# Editing a minibinder against a DCL family protein

The target is a DCL family protein from Hyphomicrobiales. Its site spans helices, strands and loops, and mixes arginines and lysines with aromatic rings and a few acidic side chains.

Target sequence: MARRQDIVIGSEVFTTQAEARARFRSILYKYRLGETIDAADAQFMTLALQRHPEAATKIGSGIQSFQVRAADFGTRCFWVNRVDGTSEKFSFNACYKPASNK

The binder has 65 residues and meets the site with two helices and the loop between them.

Starting design: HSPATLRLIEILERMIYNTYRAIAYKKEKLKNGSKESPQDLKNDISQLQEDIVELEAELEEARAQ

In silico complex, binder last:
């Protein structure tokens, strides 16, 4: 697995999917539930969401902020809050996996 | 184990248990139909399954301390 799946998000380079997952999980568990993700992490999340196969749908009217919300059975999920006041959850693994190969 | 390690082990065990429950629930939704799109459910399941692999490795590492 070494180096075959380099993942580039902005200036950050991950040599494995496991490294990318660790980065997303560090953000996911950094905040209290319902807390808005800070500007530095939101910058990373903005670039990451653009890699999502359904990025246009998830972004919608435009990104206003990101949030960590409770999910089923006490798990956690990222949410994008849009400029029009709507929100939607997304799975972060879709932000680093190639859509065409899955 | 130090008090910090024991706390970490407890947190990891709870996260793993809850993650398995979440996967089962999402699979049930995929099988039975729901308002969530099938693709969102599949992405969620895949993410949670990968989380299990990593959490179990972290737990094993913590227990070896």
């Amino acid at each position: 697995m070494a180096r075959r799946q380099d993942i580039v998000i902005g200036s950050e380079v991950f040599t494995t999917q496991a490294e990318a997952r660790a980065r997303f999980r560090s953000i996911l568990y950094k905040y209290r539930l319902g807390e808005t993700i800070d500007a530095a992490d939101a910058q990373f999340m903005t670039l990451a969401l653009q890699r999502h196969p359904e990025a246009a749908t998830k972004i919608g009217s435009g990104i206003q902020s990101f949030q960590v919300r409770a999910a089923d059975f006490g798990t956690r999920c990222f949410w994008v809050n849009r400029v029009d006041g709507t929100s939607e959850k997304f799975s972060f693994n879709a932000c680093y996996k190639p859509a065409s190969n899955k | 184990h130090s008090p910090a390690t024991l706390r970490l082990i407890e947190i990891l065990e709870r996260m793993i248990y809850n993650t398995y429950r979440a996967i089962a629930y999402k699979k049930e939704k995929l099988k039975n139909g729901s308002k969530e799109s099938p693709q969102d459910l599949k992405n969620d399941i895949s993410q949670l399954q990968e989380d299990i692999v990593e959490l179990e490795a972290e737990l094993e590492e913590a227990r070896a301390q």

All the complexes here are modelled, and the binding outcomes are predicted from them rather than measured. Each trial edits the current lead, meaning the best design up to that point.

## Helix 1 at the target's Phe73, helix 2 at its arginines

Trial 1 is Y25F+E50D, and the verdict is improved predicted binding. On helix 1, the binder's Tyr25 lies against the target's Asp72 and Phe73, and phenylalanine does the same without the hydroxyl. On helix 2, the binder's Glu50 rests on the target's Arg21 and forms salt bridges with it and with Lys97. Aspartate, one methylene shorter, keeps these contacts, but its hydrogen bond goes to the target's Asn93 instead of Tyr96. This trial alone cannot say which edit helps. Both are carried forward.

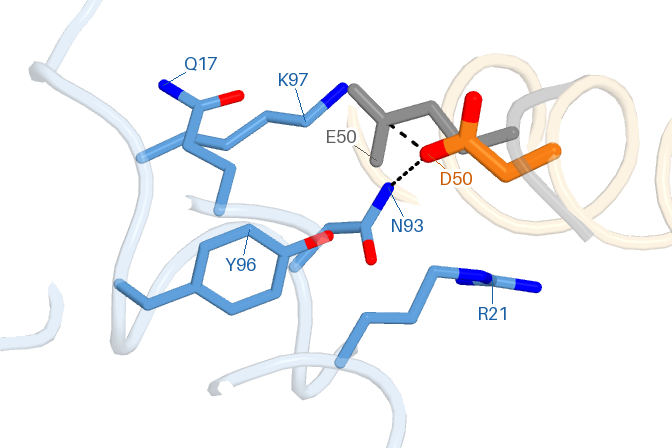
E50D beside the target's Arg21, Asn93, Tyr96 and Lys97, with the old side chain gray, the new one orange and target residues blue. In every panel, a dashed line is a polar contact in that particular model; only those that persist from model to model count as bonds in the text.

Swapped into the current lead in trial 2, E54V boosts predicted binding. The binder's Glu54, a turn further along helix 2, pairs with the target's Arg21 and Arg25. Valine gives up those salt bridges and sits against Arg25. Arginine has a hydrocarbon stem that can take a nonpolar neighbour, and exposed salt bridges often earn little because water solvates the separate charges well. That may be why the trade pays in this background. Val54 is kept.

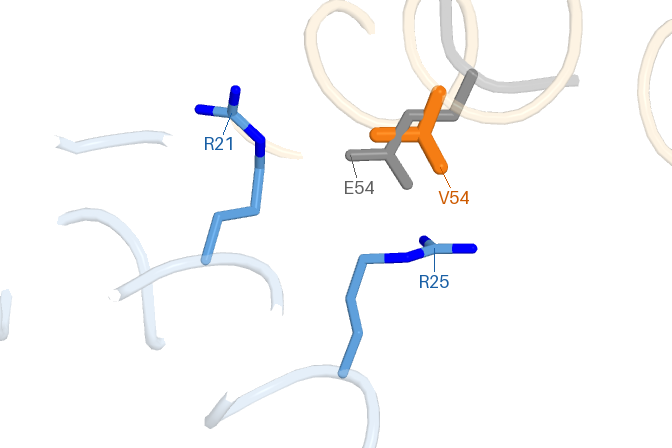
E54V with the target's Arg21 and Arg25.

In trial 3, L55D makes predicted binding much weaker. The binder's Leu55 on helix 2 only grazes the target's Arg25, yet the aspartate variant cannot be placed reliably on the target. So small a contact does not explain the loss. Leucine may be supporting the binder's own fold, which a charged residue with poor helix propensity could upset. Leu55 stays.

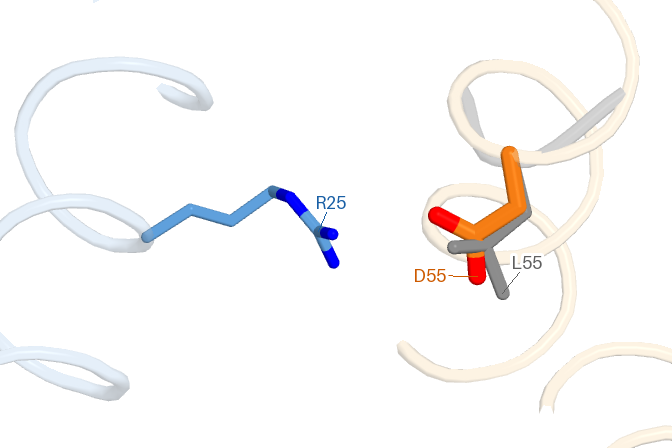
L55D near the target's Arg25, with the variant overlaid on the earlier design's pose.

## Helix 2 along the target's polar and charged residues

The verdict on S46D, trial 4, is improved binding in the model. The binder's Ser46 hydrogen-bonds to the target's Asn93. Aspartate preserves that bond and adds a salt bridge to the target's Lys97. The likely benefit is that a short side chain picks up a complementary charge while still doing its old job. Asp46 joins the current lead.

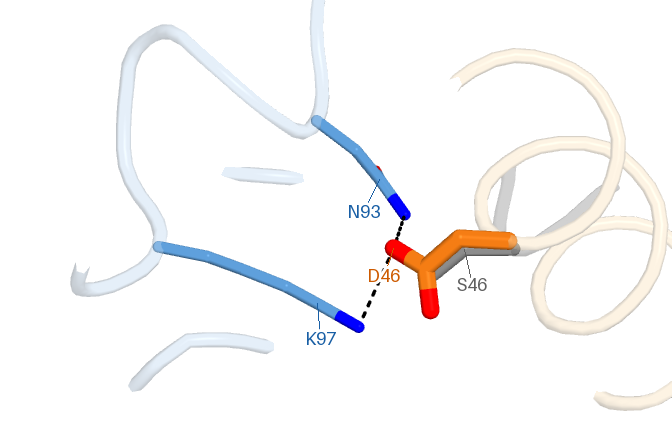
S46D with the target's Asn93 and Lys97.

Introduced in trial 5, Q39S does not appreciably alter predicted binding. The binder's Gln39, near the start of helix 2, has only marginal contact with the target's Glu54, whereas serine hydrogen-bonds to it. Elsewhere, the binder's Met15 loses its contact with the target's Tyr29. The changes may offset each other, or each may be worth little. The edit is not kept.

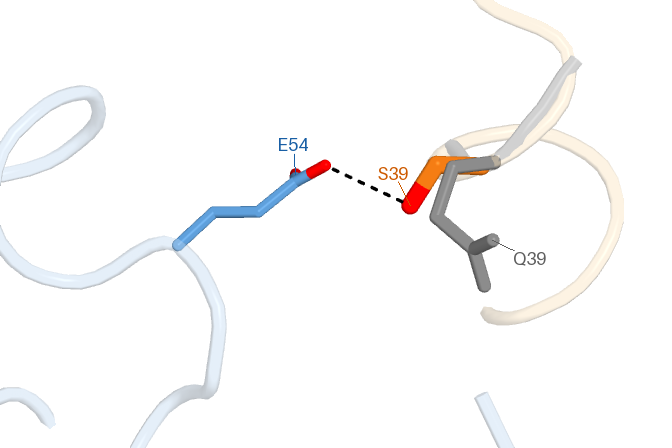
Q39S beside the target's Glu54.

D51E, in trial 6, makes predicted binding stronger. The binder's Asp51 on helix 2 forms a salt bridge with the target's Arg25. Glutamate retains it, lies against both Arg25 and the target's Tyr29, and hydrogen-bonds to that tyrosine. The binder's Glu58 also gains a salt bridge to Arg25. The extra methylene seems to supply reach and packing surface with no change in charge. Glu51 is carried forward.

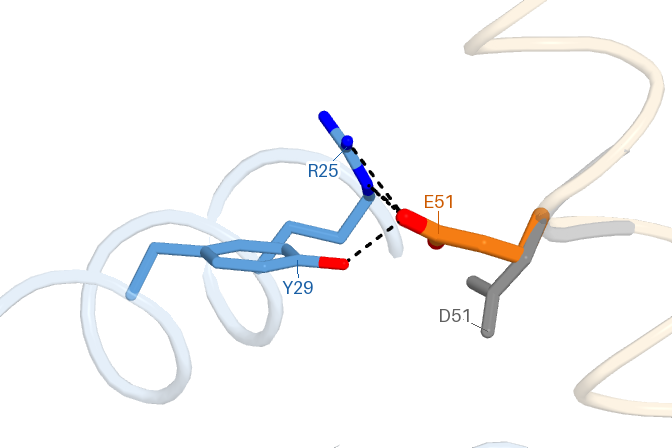
D51E with the target's Arg25 and Tyr29.

## The target's Phe73 and its stretch from Lys89 to Asn93

For N18H in trial 7, the verdict is essentially unchanged predicted binding. The binder's Asn18 on helix 1 leans on the target's Phe73, and so does histidine. An imidazole can interact well with an aromatic ring, but here it finds no new partner and apparently offers nothing beyond the amide. The current lead keeps Asn18.

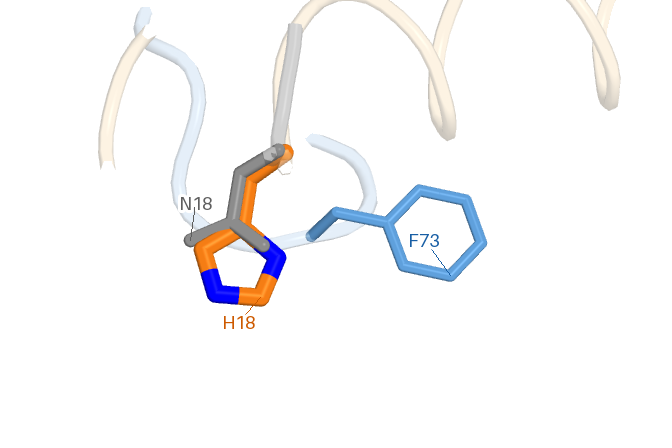
N18H next to the target's Phe73.

Swapped in for trial 8, Q47L severely impairs predicted binding. The binder's Gln47, midway along helix 2, fits against the target's Ser91, Phe92 and Asn93, and hydrogen-bonds to the backbone of Phe92 and Asn93. With leucine, no dependable bound arrangement emerges. Leucine is similar in size but has no amide, so it would probably cover backbone polar groups without satisfying them. Gln47 stays.

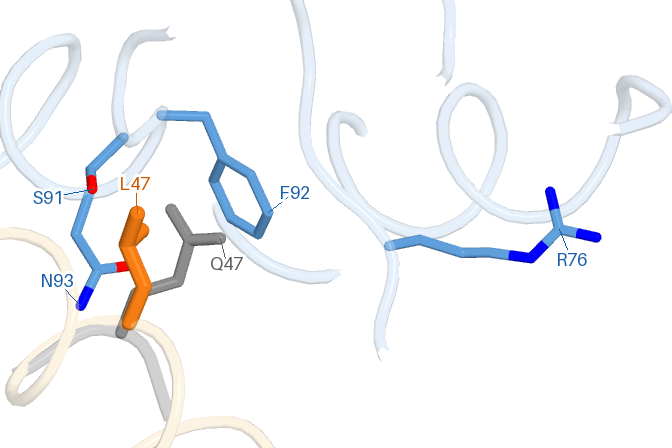
Q47L with the target's Arg76, Ser91, Phe92 and Asn93, the variant overlaid on the earlier design's pose.

In trial 9, E36K makes computed binding far weaker. Glu36, in the binder's connecting loop, forms a salt bridge with the target's Lys89. The lysine variant has no trustworthy placement, so its contacts cannot be read. A reasonable inference is that reversing the charge turns attraction to Lys89 into repulsion. The edit is dropped.

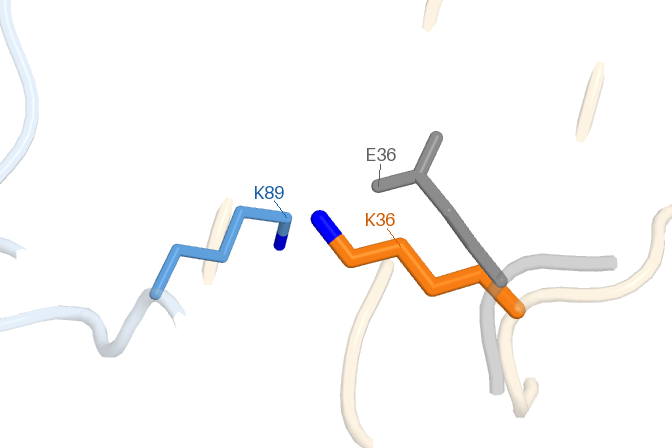
E36K near the target's Lys89, with the variant overlaid on the earlier design's pose.

## The target's Asp72 and Phe73, and the patch around its Arg21

Trial 10 is F25K, and the predicted verdict is about the same binding. Like the binder's Phe25, lysine lies along the target's Asp72 and Phe73, and it adds a salt bridge to Asp72. Its methylenes presumably stand in for the ring, while the charge pair brings no net gain. Phe25 remains in the current lead.

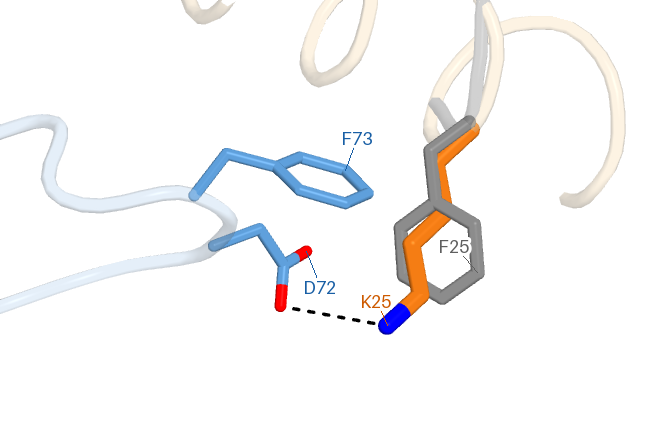
F25K with the target's Asp72 and Phe73.

Put into the current lead in trial 11, D50E impairs predicted binding. This undoes one edit from trial 1. Either acid at binder position 50 contacts the target's Arg21 and pairs with Arg21 and Lys97, but glutamate moves the hydrogen bond from the target's Asn93 back to Tyr96. The shorter side chain appears to fit this spot better, so Asp50 stays. Lengthening the acid next door, at position 51, has the opposite effect, which shows why length needs judging position by position.

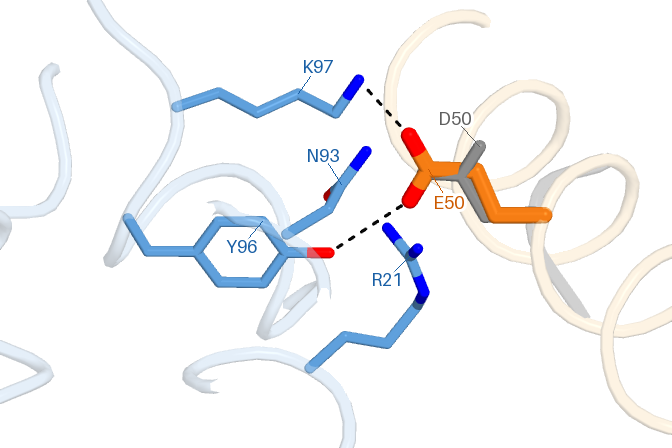
D50E among the target's Arg21, Asn93, Tyr96 and Lys97.

F25Y, in trial 12, makes predicted binding essentially no different. This undoes the other edit from trial 1, and either ring on the binder rests on the target's Asp72 and Phe73. The hydroxyl seems unimportant, and together with trial 11 this points to E50D as the source of the original gain. Phe25 is retained.

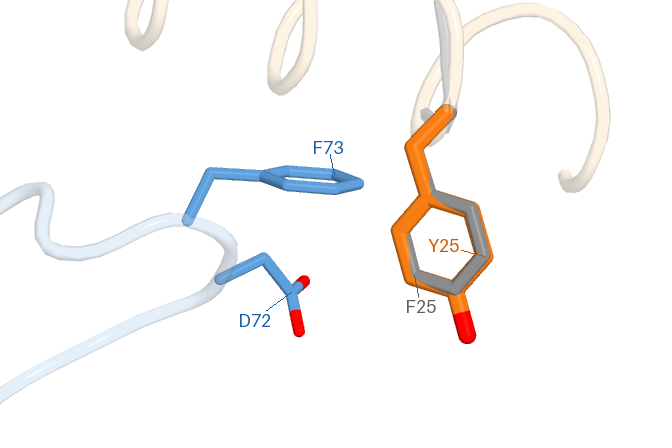
F25Y with the target's Asp72 and Phe73.

The verdict on A22L in trial 13 is sharply reduced predicted binding. The binder's Ala22 on helix 1 sits just within reach of the target's Asp72, Phe73 and Thr75. Leucine presses on Phe73, and the binder shifts on the target. In the shifted model, the binder's Lys26 is no longer close to the target's Lys89, nor the binder's Asp40 to the target's Glu54 and Glu88, but separating these like charges does not rescue the design. Alanine probably marks a close approach with little room for bulk, and it stays.

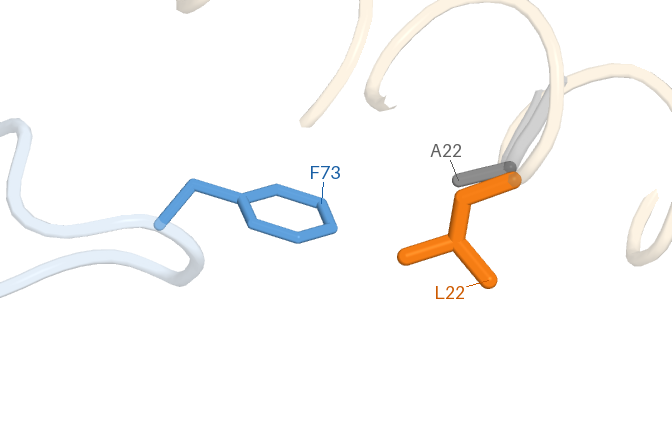
A22L beside the target's Phe73, with the earlier binder overlaid on the variant's pose.

Swapped in together for trial 14, K26L+V54E leaves predicted binding about where it is. On helix 1, Leu26 removes the binder's positive charge near the target's Lys89 and just brushes the target's Asp72. On helix 2, the binder's Glu54 regains a salt bridge to the target's Arg21 and, like valine, lies against Arg25.

Other contacts rearrange too. The binder's Ala22 settles against the target's Asp72, and hydrogen bonding to the target's Ser91 passes from the binder's Asp44 to its Asn43 and Gln47. Given trial 2, a benefit from K26L might be cancelling a cost from V54E, but the pair does not separate them. Neither edit is kept.

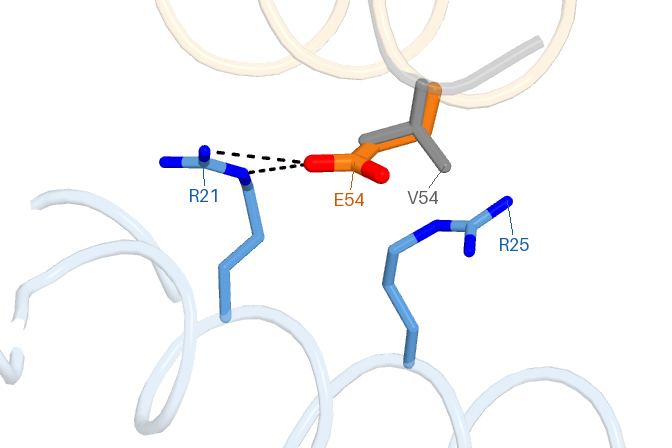
V54E with the target's Arg21 and Arg25.

## Helix 2 at the target's Glu54, Arg25 and Tyr29

Trial 15 applies Q39S to a current lead that now carries Glu51, and the edit makes no real difference to predicted binding. Here the binder's Gln39 rests against the target's Glu54, and serine again replaces that contact with a hydrogen bond. As in trial 5, the new bond brings no net benefit, perhaps because it merely replaces bonds to water. Gln39 stays.

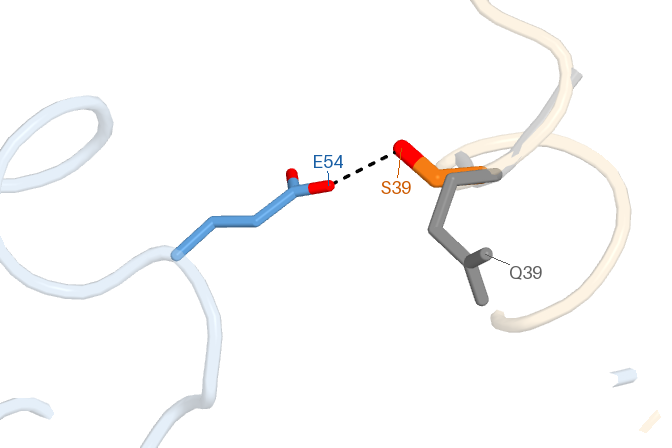
Q39S with the target's Glu54.

For E51V in trial 16, the verdict is greatly reduced predicted binding. The binder's Glu51 lies across the target's Arg25 and Tyr29, with a salt bridge to the former and a hydrogen bond to the latter. The valine variant adopts a different pose, in which Val51 meets the target's Phe73 instead. A short, branched, nonpolar side chain can make neither polar interaction, which suggests that Glu51 helps set the binder's orientation. The edit is discarded.

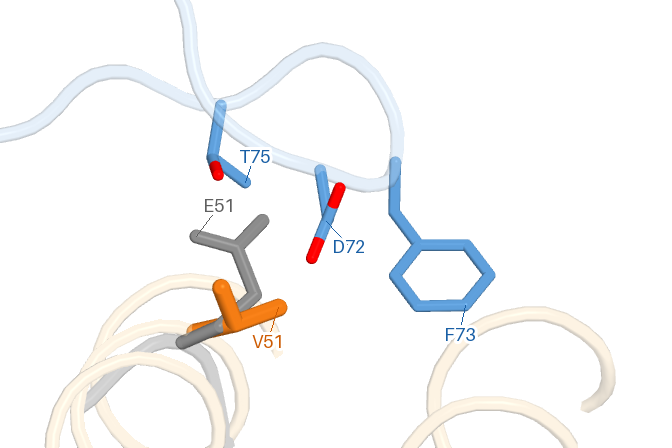
E51V with the target's Asp72, Phe73 and Thr75, the earlier binder overlaid on the variant's pose.

## The whole interface

The best design is the one from trial 6, carrying Y25F+S46D+E50D+D51E+E54V. Its predicted binding is far better than that of the starting design, and its interface is modelled with confidence.

Final design: HSPATLRLIEILERMIYNTYRAIAFKKEKLKNGSKESPQDLKNDIDQLQDEIVVLEAELEEARAQ

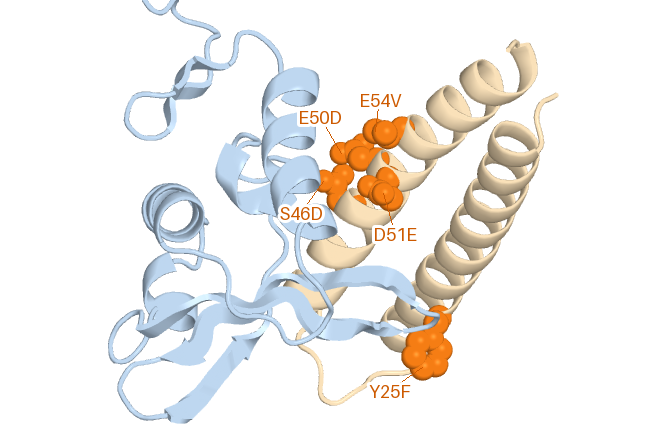
The whole final complex, with the target pale blue, the binder pale orange and the side chains that differ from the start as orange spheres.

The predictions favor an acidic face on binder helix 2, with each side chain sized to its partners. Short aspartates at 46 and 50 suit the target's Asn93 and Lys97, with Asp50 also engaging the target's Arg21. The longer glutamate at 51 reaches the target's Arg25 and Tyr29. Beside these acids, valine at 54 is preferred to glutamate when that position changes alone.

The models also favor glutamine at binder position 47 for bonding to the target's backbone, and glutamate at 36 opposite the target's Lys89. The binder's Asp44 pairs with that lysine too, although no trial edits it. On helix 1, which covers the target's Phe73, small alanine is favored at 22. Position 25 accepts phenylalanine, tyrosine or lysine, position 18 accepts asparagine or histidine, and position 39 on helix 2 takes glutamine or serine.

The edits to avoid, on these predictions, are nonpolar replacements for the binder's Gln47 or Glu51, a positive charge at 36, added bulk at 22, the longer acid at 50, and aspartate in place of Leu55, however little that leucine touches the target.